Scientist: The target is a GFA family protein from Pseudomonadota, possibly a single domain of it, with this sequence: MNGGCLCGYIRYHVSAAVLDAGYCHCRLCQKSSGAPVLAWATVATSAFAYTSGSPAVFHSSATAQREFCPHCGTQLVFRHSREPDWLDFTMASLDEPAQLPPQYHIWIQSRLAWLHLDDTLPQYADSGPDGIYSEINKKVLRR

The starting binder is this nanobody: EVQLVESGGGLVQAGGSLRLSCVASGIEPLSVIVAWYRQPPGNERDWVATIFVVGALYADSVKGRFTVSRDNAKNTLYLQMNSLEPEDTATYYCWDRINDIWGQGTLVTVSS

Backbone model:
């Protein structure tokens, strides 16, 4: 599978089948893309390579980074340093994005109410008990 | 509220096999992304395996010996452990990655 950014500066190749695909409704995905939801695909890190250009990097936390085209802004890759063996890439940045449709929704609690998706996919709210998790990251995400 | 309960741990000889189970209880089922971690005595938790919607990934130390699977009808995650080695001795935890929920763990002891 091949993909890239809008302007053609960044190209990538995926050499294995995706492990997973899903919709993320979190506030960070909404703000980083300007879209109401992002579709992500998951692959082993060893199966993904940039073949042309170099992404810009935004560190959205101490452990998370988002990679995008420095010229056109296309969002491409999400990496988490505590899960280095896989990454997520934006499904819509593929040359042929219809290969694996998303199979679930996460962060549905921050879904924009005017967005209506007519599917029966599993939906997950990330609403863990107050005070058990890092509340700073959860509060930022819910904004 | 969802609780995760691991079972199937115990004492086993080196070269033996065990199957661990992780059952979700409560209103919501296990999410589509679930993992096994282990904590060796006196050490930090280490990643073992993650099951995704279509595939699974394994830590290098367990590839070819361990297999993760799930039964959605029983709301259960499994870890099949073959060719066990003394270094596999640990408390094994299941983790619902999407909901960020951990089980309480099950102890596996592999004797030489």
């Amino acid at each position: 599978m091949n993909g890239g950014c809008l302007c053609g500066y960044i190209r990538y190749h995926v050499s294995a089948a995706v492990l997973d695909a899903g919709y993320c409704h979190c506030r960070l995905c909404q703000k980083s893309s300007g879209a109401p939801v992002l579709a992500w695909a998951t692959v082993a890190t060893s199966a993904f390579a940039y073949t042309s250009g170099s992404p810009a990097v935004f560190h959205s936390s101490a452990t998370a980074q988002r990679e995008f085209c420095p010229h056109c802004g296309t969002q491409l890759v999400f990496r988490h340093s505590r899960e280095p063996d896989w990454l997520d890439f934006t499904m819509a940045s593929l040359d042929e994005p219809a290969q694996l449709p998303p199979q679930y929704h996460i962060w549905i609690q921050s879904r924009l109410a005017w967005l209506h998706l007519d599917d029966t996919l599993p939906q997950y709210a990330d609403s863990g008990p107050d005070g058990i998790y890092s509340e700073i990251n959860k509060k930022v995400l819910r904004r | 509220e969802v609780q995760l309960v691991e079972s199937g741990g115990g004492l086993v000889q080196a070269g033996g096999s065990l199957r661990l189970s992780c059952v979700a209880s409560g209103i919501e089922p296990l999410s589509v992304i679930v993992a096994w971690y282990r904590q060796p005595p006196g050490n930090e938790r280490d990643w073992v395996a993650t099951i995704f919607v279509v595939g699974a990934l394994y830590a290098d130390s367990v590839k070819g010996r361990f297999t993760v699977s799930r039964d959605n009808a029983k709301n259960t995650l499994y870890l099949q452990m073959n060719s066990l080695e003394p270094e596999d001795t640990a408390t094994y935890y299941c983790w619902d990655r999407i909901n960020d929920i951990w089980g309480q763990g099950t102890l596996v002891t592999v004797s030489s």

Where does it sit?

Colleague: On a site made largely of strands and loops, including target L19, D20, E83, W86, Y104 and Y124. All structures and binding effects here come from computation rather than measurement. Numbering is sequential along each chain, not an antibody scheme.

Scientist: Taking the starting design as the reference, what do L30M and S31V in CDR1 do?

Colleague: They are predicted to weaken binding greatly. Binder L30 has no stable contact, while S31 rests against target Y124. The edited nanobody cannot be placed reliably, so a poor fit of branched valine beside that ring is only a guess.

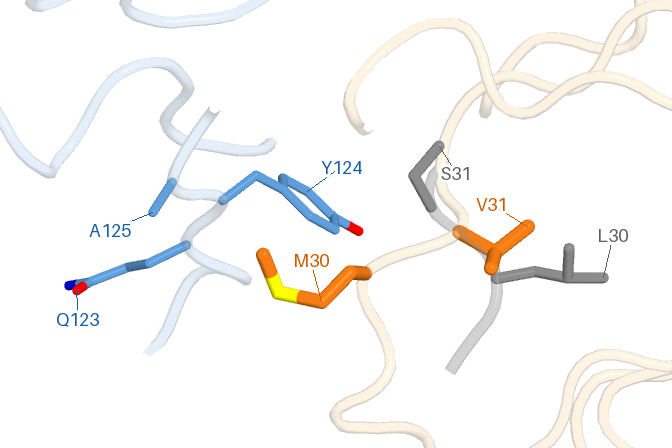
L30M and S31V overlaid on the reference pose near target Y124, with old side chains gray, new ones orange and target residues blue. Each close-up shows one of several predicted models, with close polar atoms joined by dashes; the description keeps to bonds found in a majority of the models.

Scientist: How about I98G and N99R in CDR3?

Colleague: That pair is expected to hurt. Binder I98 packs against target I106 and Y124, whereas glycine only grazes the area around S127, and the pose shifts. Arginine loses the faint contacts of binder N99. Removing isoleucine's hydrophobic bulk is a plausible cause.

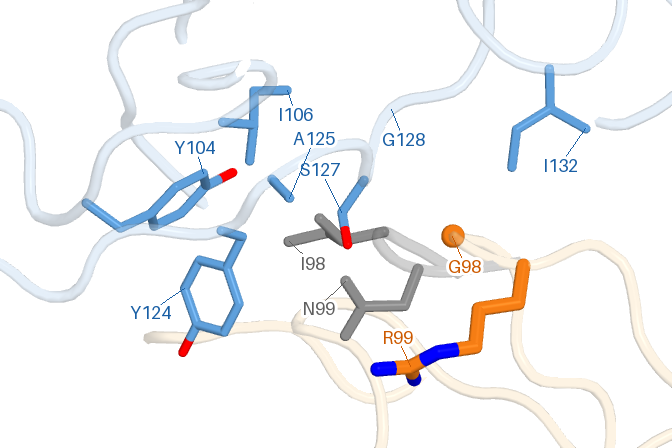
I98G and N99R with target I106, Y124 and S127.

Scientist: And L30F with I98A?

Colleague: Predicted binding is reduced. Binder A98 meets target S127 instead of I106 and Y124. In the shifted pose, binder P29 leans on target Y124 and the new phenylalanine brushes it, apparently without making up for the lost packing.

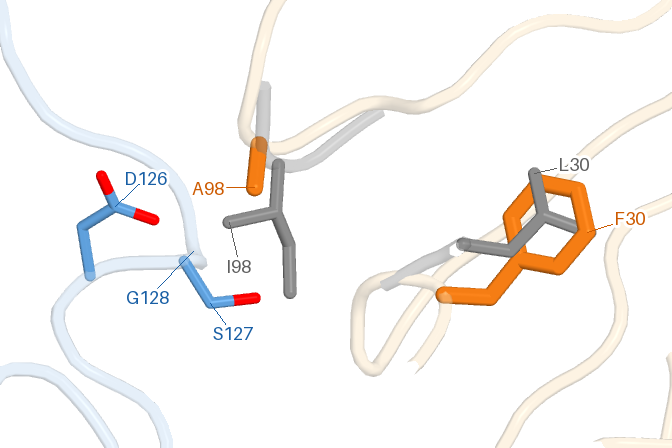
I98A and L30F near target D126, S127 and G128, with the old binder overlaid on the new pose.

Scientist: What happens with I33P in CDR1 and D100L in CDR3?

Colleague: They are predicted to be severely damaging. In the reference, binder I33 touches target D20, and binder D100 has no consistent partner. No dependable pose emerges. Proline might distort the backbone, but its effect cannot be separated from leucine's.

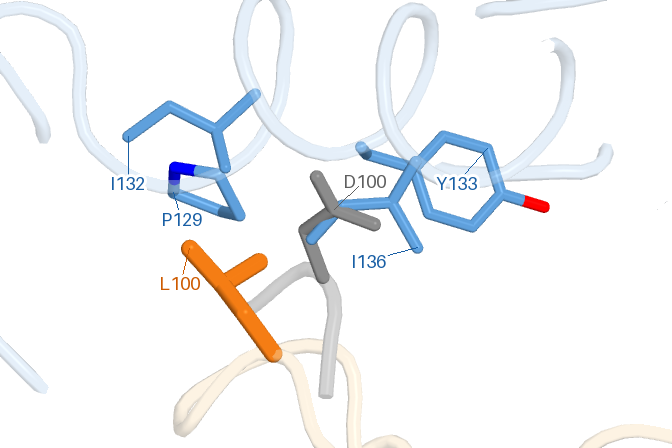
D100L with target P129, I132 and Y133.

Scientist: What about S31G together with R97K in CDR3?

Colleague: Predicted binding falls sharply. Binder S31 normally contacts target Y124, and binder R97 forms a salt bridge with target E83. Lysine keeps the charge with less reach, while glycine loosens the backbone. Either could matter, though the new placement is too uncertain to tell.

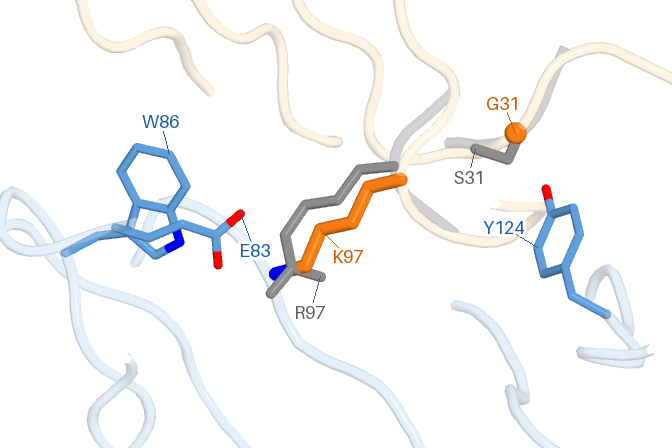
R97K and S31G overlaid on the reference pose beside target E83, W86 and Y124.

Scientist: In CDR2, how do V53L and L57Y fare?

Colleague: They are expected to hurt badly. Binder V53 lies against target D20, Q103 and Y104, and binder L57 against the hydrophobic patch of target L19, A44 and W86. Both replacements are larger, so crowding is possible, but there is no trustworthy pose to check.

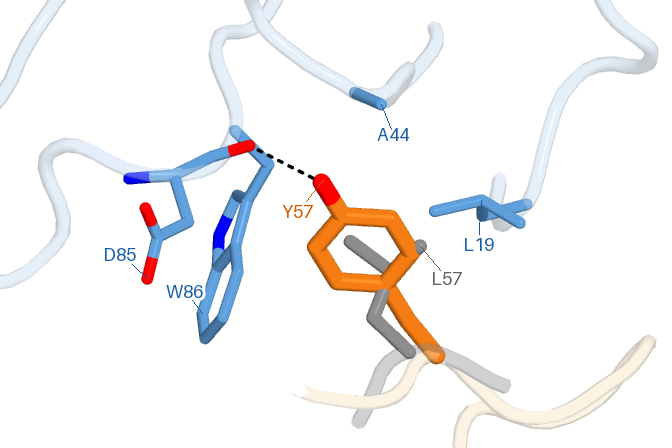
L57Y with target L19, A44 and W86.

Scientist: Suppose the edits are V32A and L57Q?

Colleague: That combination is predicted to be strongly deleterious. Binder V32 packs against target Y104 and Y124, with a backbone hydrogen bond to the latter. Alanine offers less surface, and glutamine brings a polar amide to the hydrophobic patch. Both are possible liabilities, though this design's contacts remain unresolved.

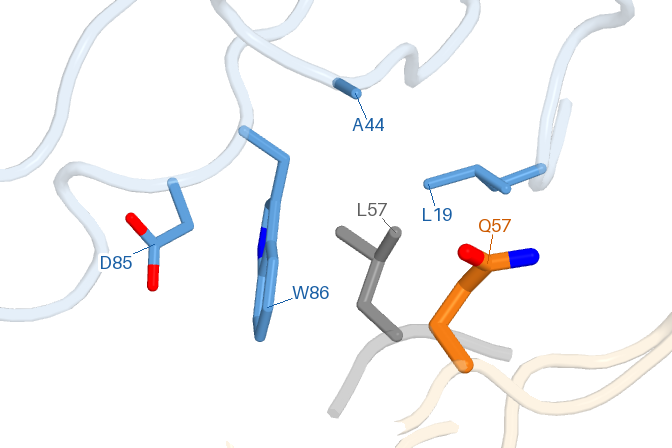
L57Q with target L19, A44 and W86.

Scientist: What do V53P and V54T do in CDR2?

Colleague: They are predicted to strengthen binding, and this design becomes the reference. Binder P53 keeps only the contact with target D20. Binder T54 retains valine's backbone pairing with target L19, and trades packing for hydrogen bonds to the backbone of V18 and L19. Threonine's hydroxyl and proline's rigidity may outweigh the loss of binder G55's backbone bond to L19.

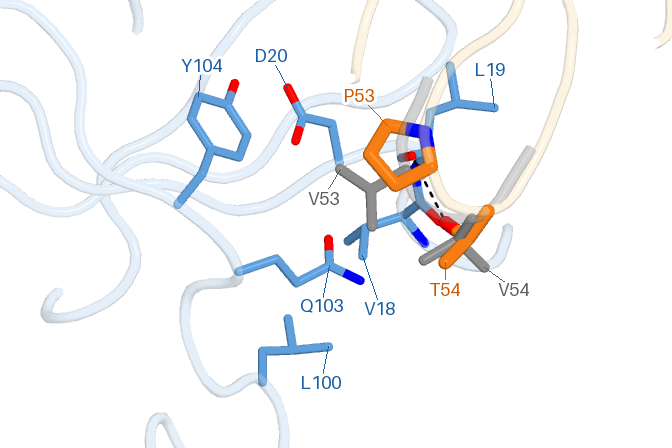
V53P and V54T with target V18, L19, D20 and Q103.

Scientist: From there, what about R97L and I98V?

Colleague: Predicted binding is greatly reduced. In this reference, binder R97 pairs with target E83 and touches P129, while binder I98 contacts target Y104, Y124 and S127. The design has no convincing placement, but leucine cannot form a salt bridge and valine is shorter, so both may contribute.

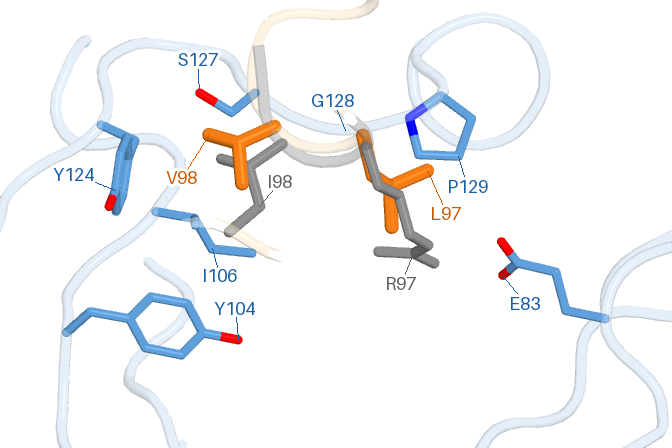
R97L and I98V overlaid on the reference pose near target E83, Y104, Y124 and S127.

Scientist: And A56I in CDR2 with I98F?

Colleague: These are predicted to be beneficial, and both are carried forward. Binder F98 keeps isoleucine's contacts, including a backbone hydrogen bond to target S127, and also reaches I106. Binder position 56 only skims target L19 either way. The ring probably fills this aromatic, hydrophobic region better, although neither edit is tested alone.

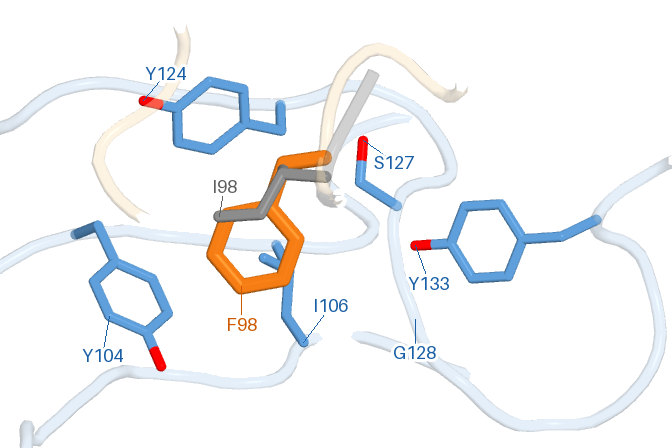
I98F with target Y104, I106, Y124 and S127.

Scientist: How does CDR2 respond to F52R and L57F?

Colleague: The pair is predicted to weaken binding. In a different pose, binder R52 gains a salt bridge to target D20 and hydrogen bonds to T42 and Y104. However, both edited positions lose target W86, and position 57 also loses A44. The new polar bonds seem a poor exchange for that packing.

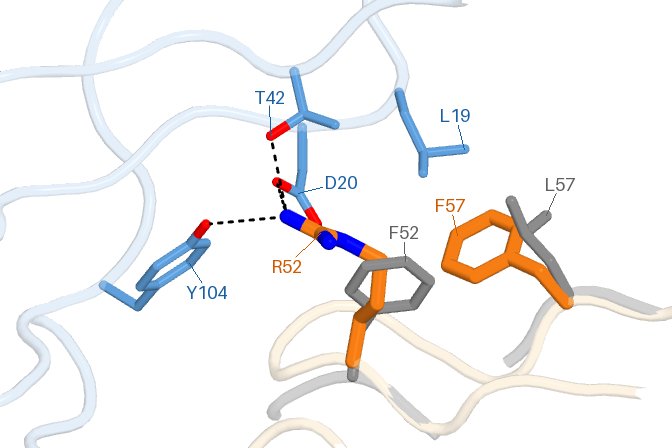
F52R and L57F near target L19, D20, T42 and Y104, with the old binder overlaid on the new pose.

Scientist: What about N99K and D100G?

Colleague: They are predicted to be deleterious. Binder position 99 goes from grazing target Y124 and S127 to grazing only S127, and position 100 still lacks a steady partner. Binder I33 even gains contact with target Y104, so the contacts don't explain this result.

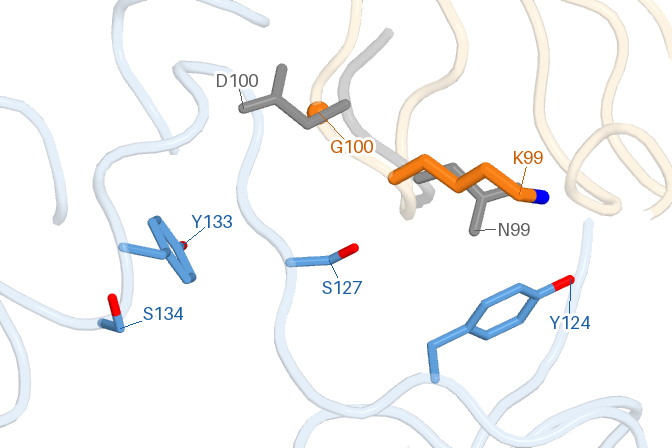
D100G and N99K with target Y124, S127 and Y133.

Scientist: And V32W with F52E?

Colleague: A large loss of binding is predicted. Tryptophan may be too bulky where binder V32 meets target Y104 and Y124. Glutamate removes the ring lying against target L19, T42 and W86, and could repel nearby D20. With no reliable pose, both ideas stay tentative.

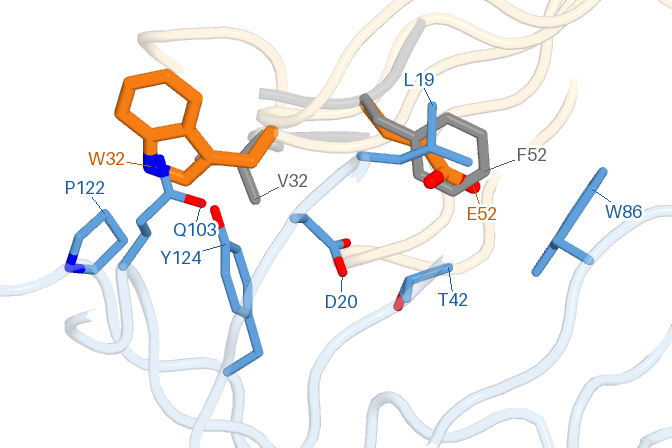
F52E and V32W overlaid on the reference pose near target L19, D20, W86 and Y124.

Scientist: What comes of V32P and T54L?

Colleague: Predicted binding is improved, making this the new reference. Binder L54 gives up threonine's extra hydrogen bonds but keeps the backbone pairing with target L19, and packs against V18, L19, D20 and Q103. Binder P32 still touches target Y124, though its hydrogen bond and Y104 contact disappear, as does binder S31's packing. Leucine's broader contact, perhaps with a stiffer CDR1, may more than compensate.

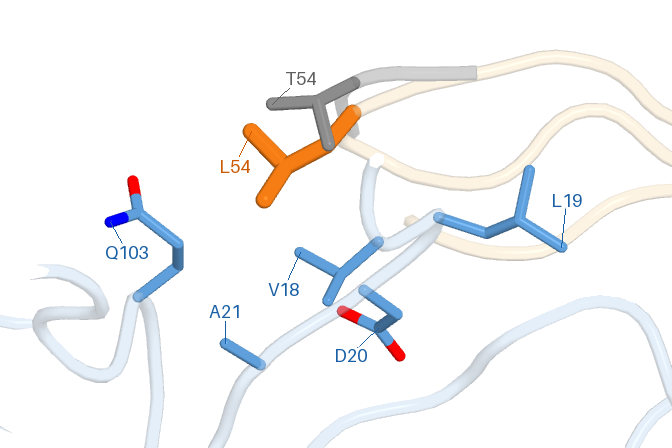
T54L with target V18, L19, D20 and Q103.

Scientist: How about L57F with F98Y?

Colleague: They are expected to hurt substantially. Binder Y98 preserves the ring's packing and adds a hydrogen bond to target Y104. But binder F57 loses target L19, and framework W47 of the binder loses target D85. That suggests phenylalanine fits position 57 poorly, though burying tyrosine's hydroxyl could also carry a cost.

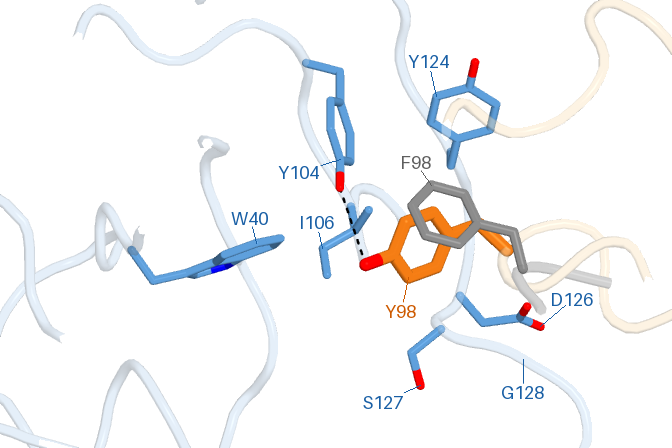
F98Y with target Y104, I106, Y124 and S127.

Scientist: What do F52L and D100I do?

Colleague: They are predicted to weaken binding markedly. Binder L52 holds on to target L19 and D20 but misses T42 and W86, and binder L57 loses target A44. Binder position 100 touches target I132 before and after. Leucine seems too small to span the surface the ring covers.

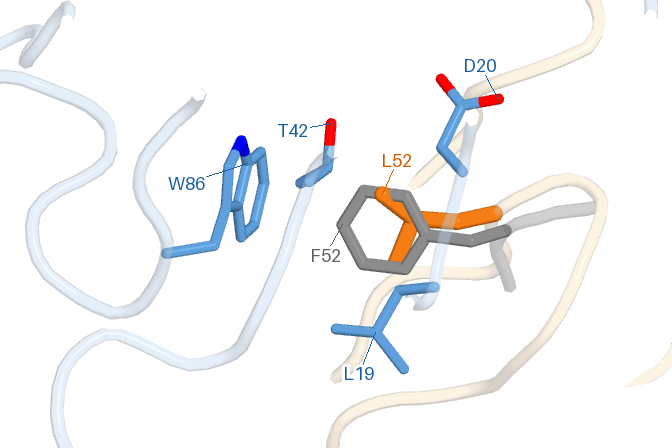
F52L with target L19, D20, T42 and W86.

Scientist: And P32F with R97M?

Colleague: These are predicted to be highly damaging. Binder F32 adds target Y104 and P122 to its Y124 contact. Binder M97 touches target W86 and P129, but the E83 salt bridge is gone. Extra packing apparently cannot replace that charge pair, although bulk at position 32 may itself be unhelpful.

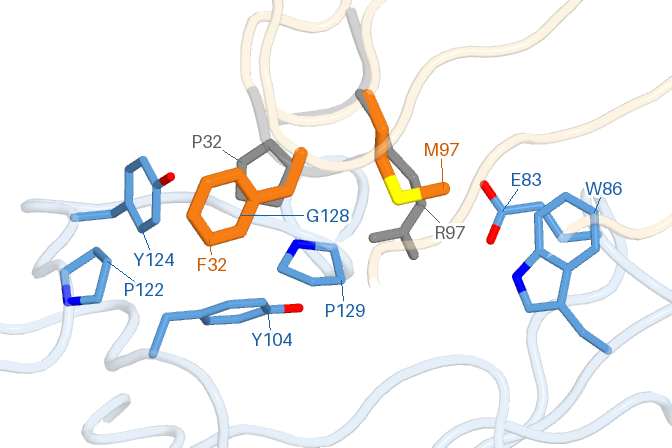
R97M and P32F with target E83, W86, Y104, P122 and Y124.

Scientist: Which design is best overall?

Colleague: The one carrying V32P, V53P, V54L, A56I and I98F. Its predicted binding is greatly improved over the start, and its interface is modelled with confidence. Its sequence is: EVQLVESGGGLVQAGGSLRLSCVASGIEPLSPIVAWYRQPPGNERDWVATIFPLGILYADSVKGRFTVSRDNAKNTLYLQMNSLEPEDTATYYCWDRFNDIWGQGTLVTVSS

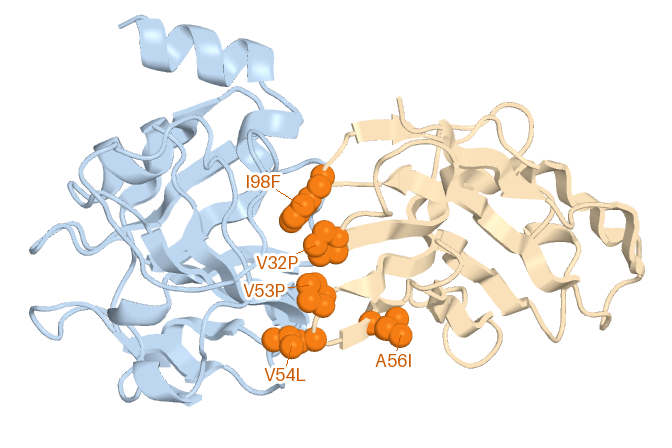
The final complex, with the target pale blue, the binder pale orange and side chains that differ from the start as orange spheres.

Scientist: So what does this target want from a binder?

Colleague: The predictions favor well-fitted hydrophobic packing alongside a salt bridge. In CDR2, that means binder F52 spanning target L19, D20, T42 and W86, and binder L57 on target L19, A44 and W86, with binder W47 and T50 also covering that tryptophan. Binder L54 combines packing with a backbone bond to target L19, while compact prolines at binder 53 and 32 sit against target D20 and Y124, respectively. In CDR3, they favor arginine at 97 for target E83, and phenylalanine at 98 against target Y104, I106 and Y124.

They disfavor charged or smaller residues at binder 52, aromatic or polar ones at 57, large rings at 32, small side chains at 98, and replacing R97. Because the edits come in pairs, each single-position preference remains an inference.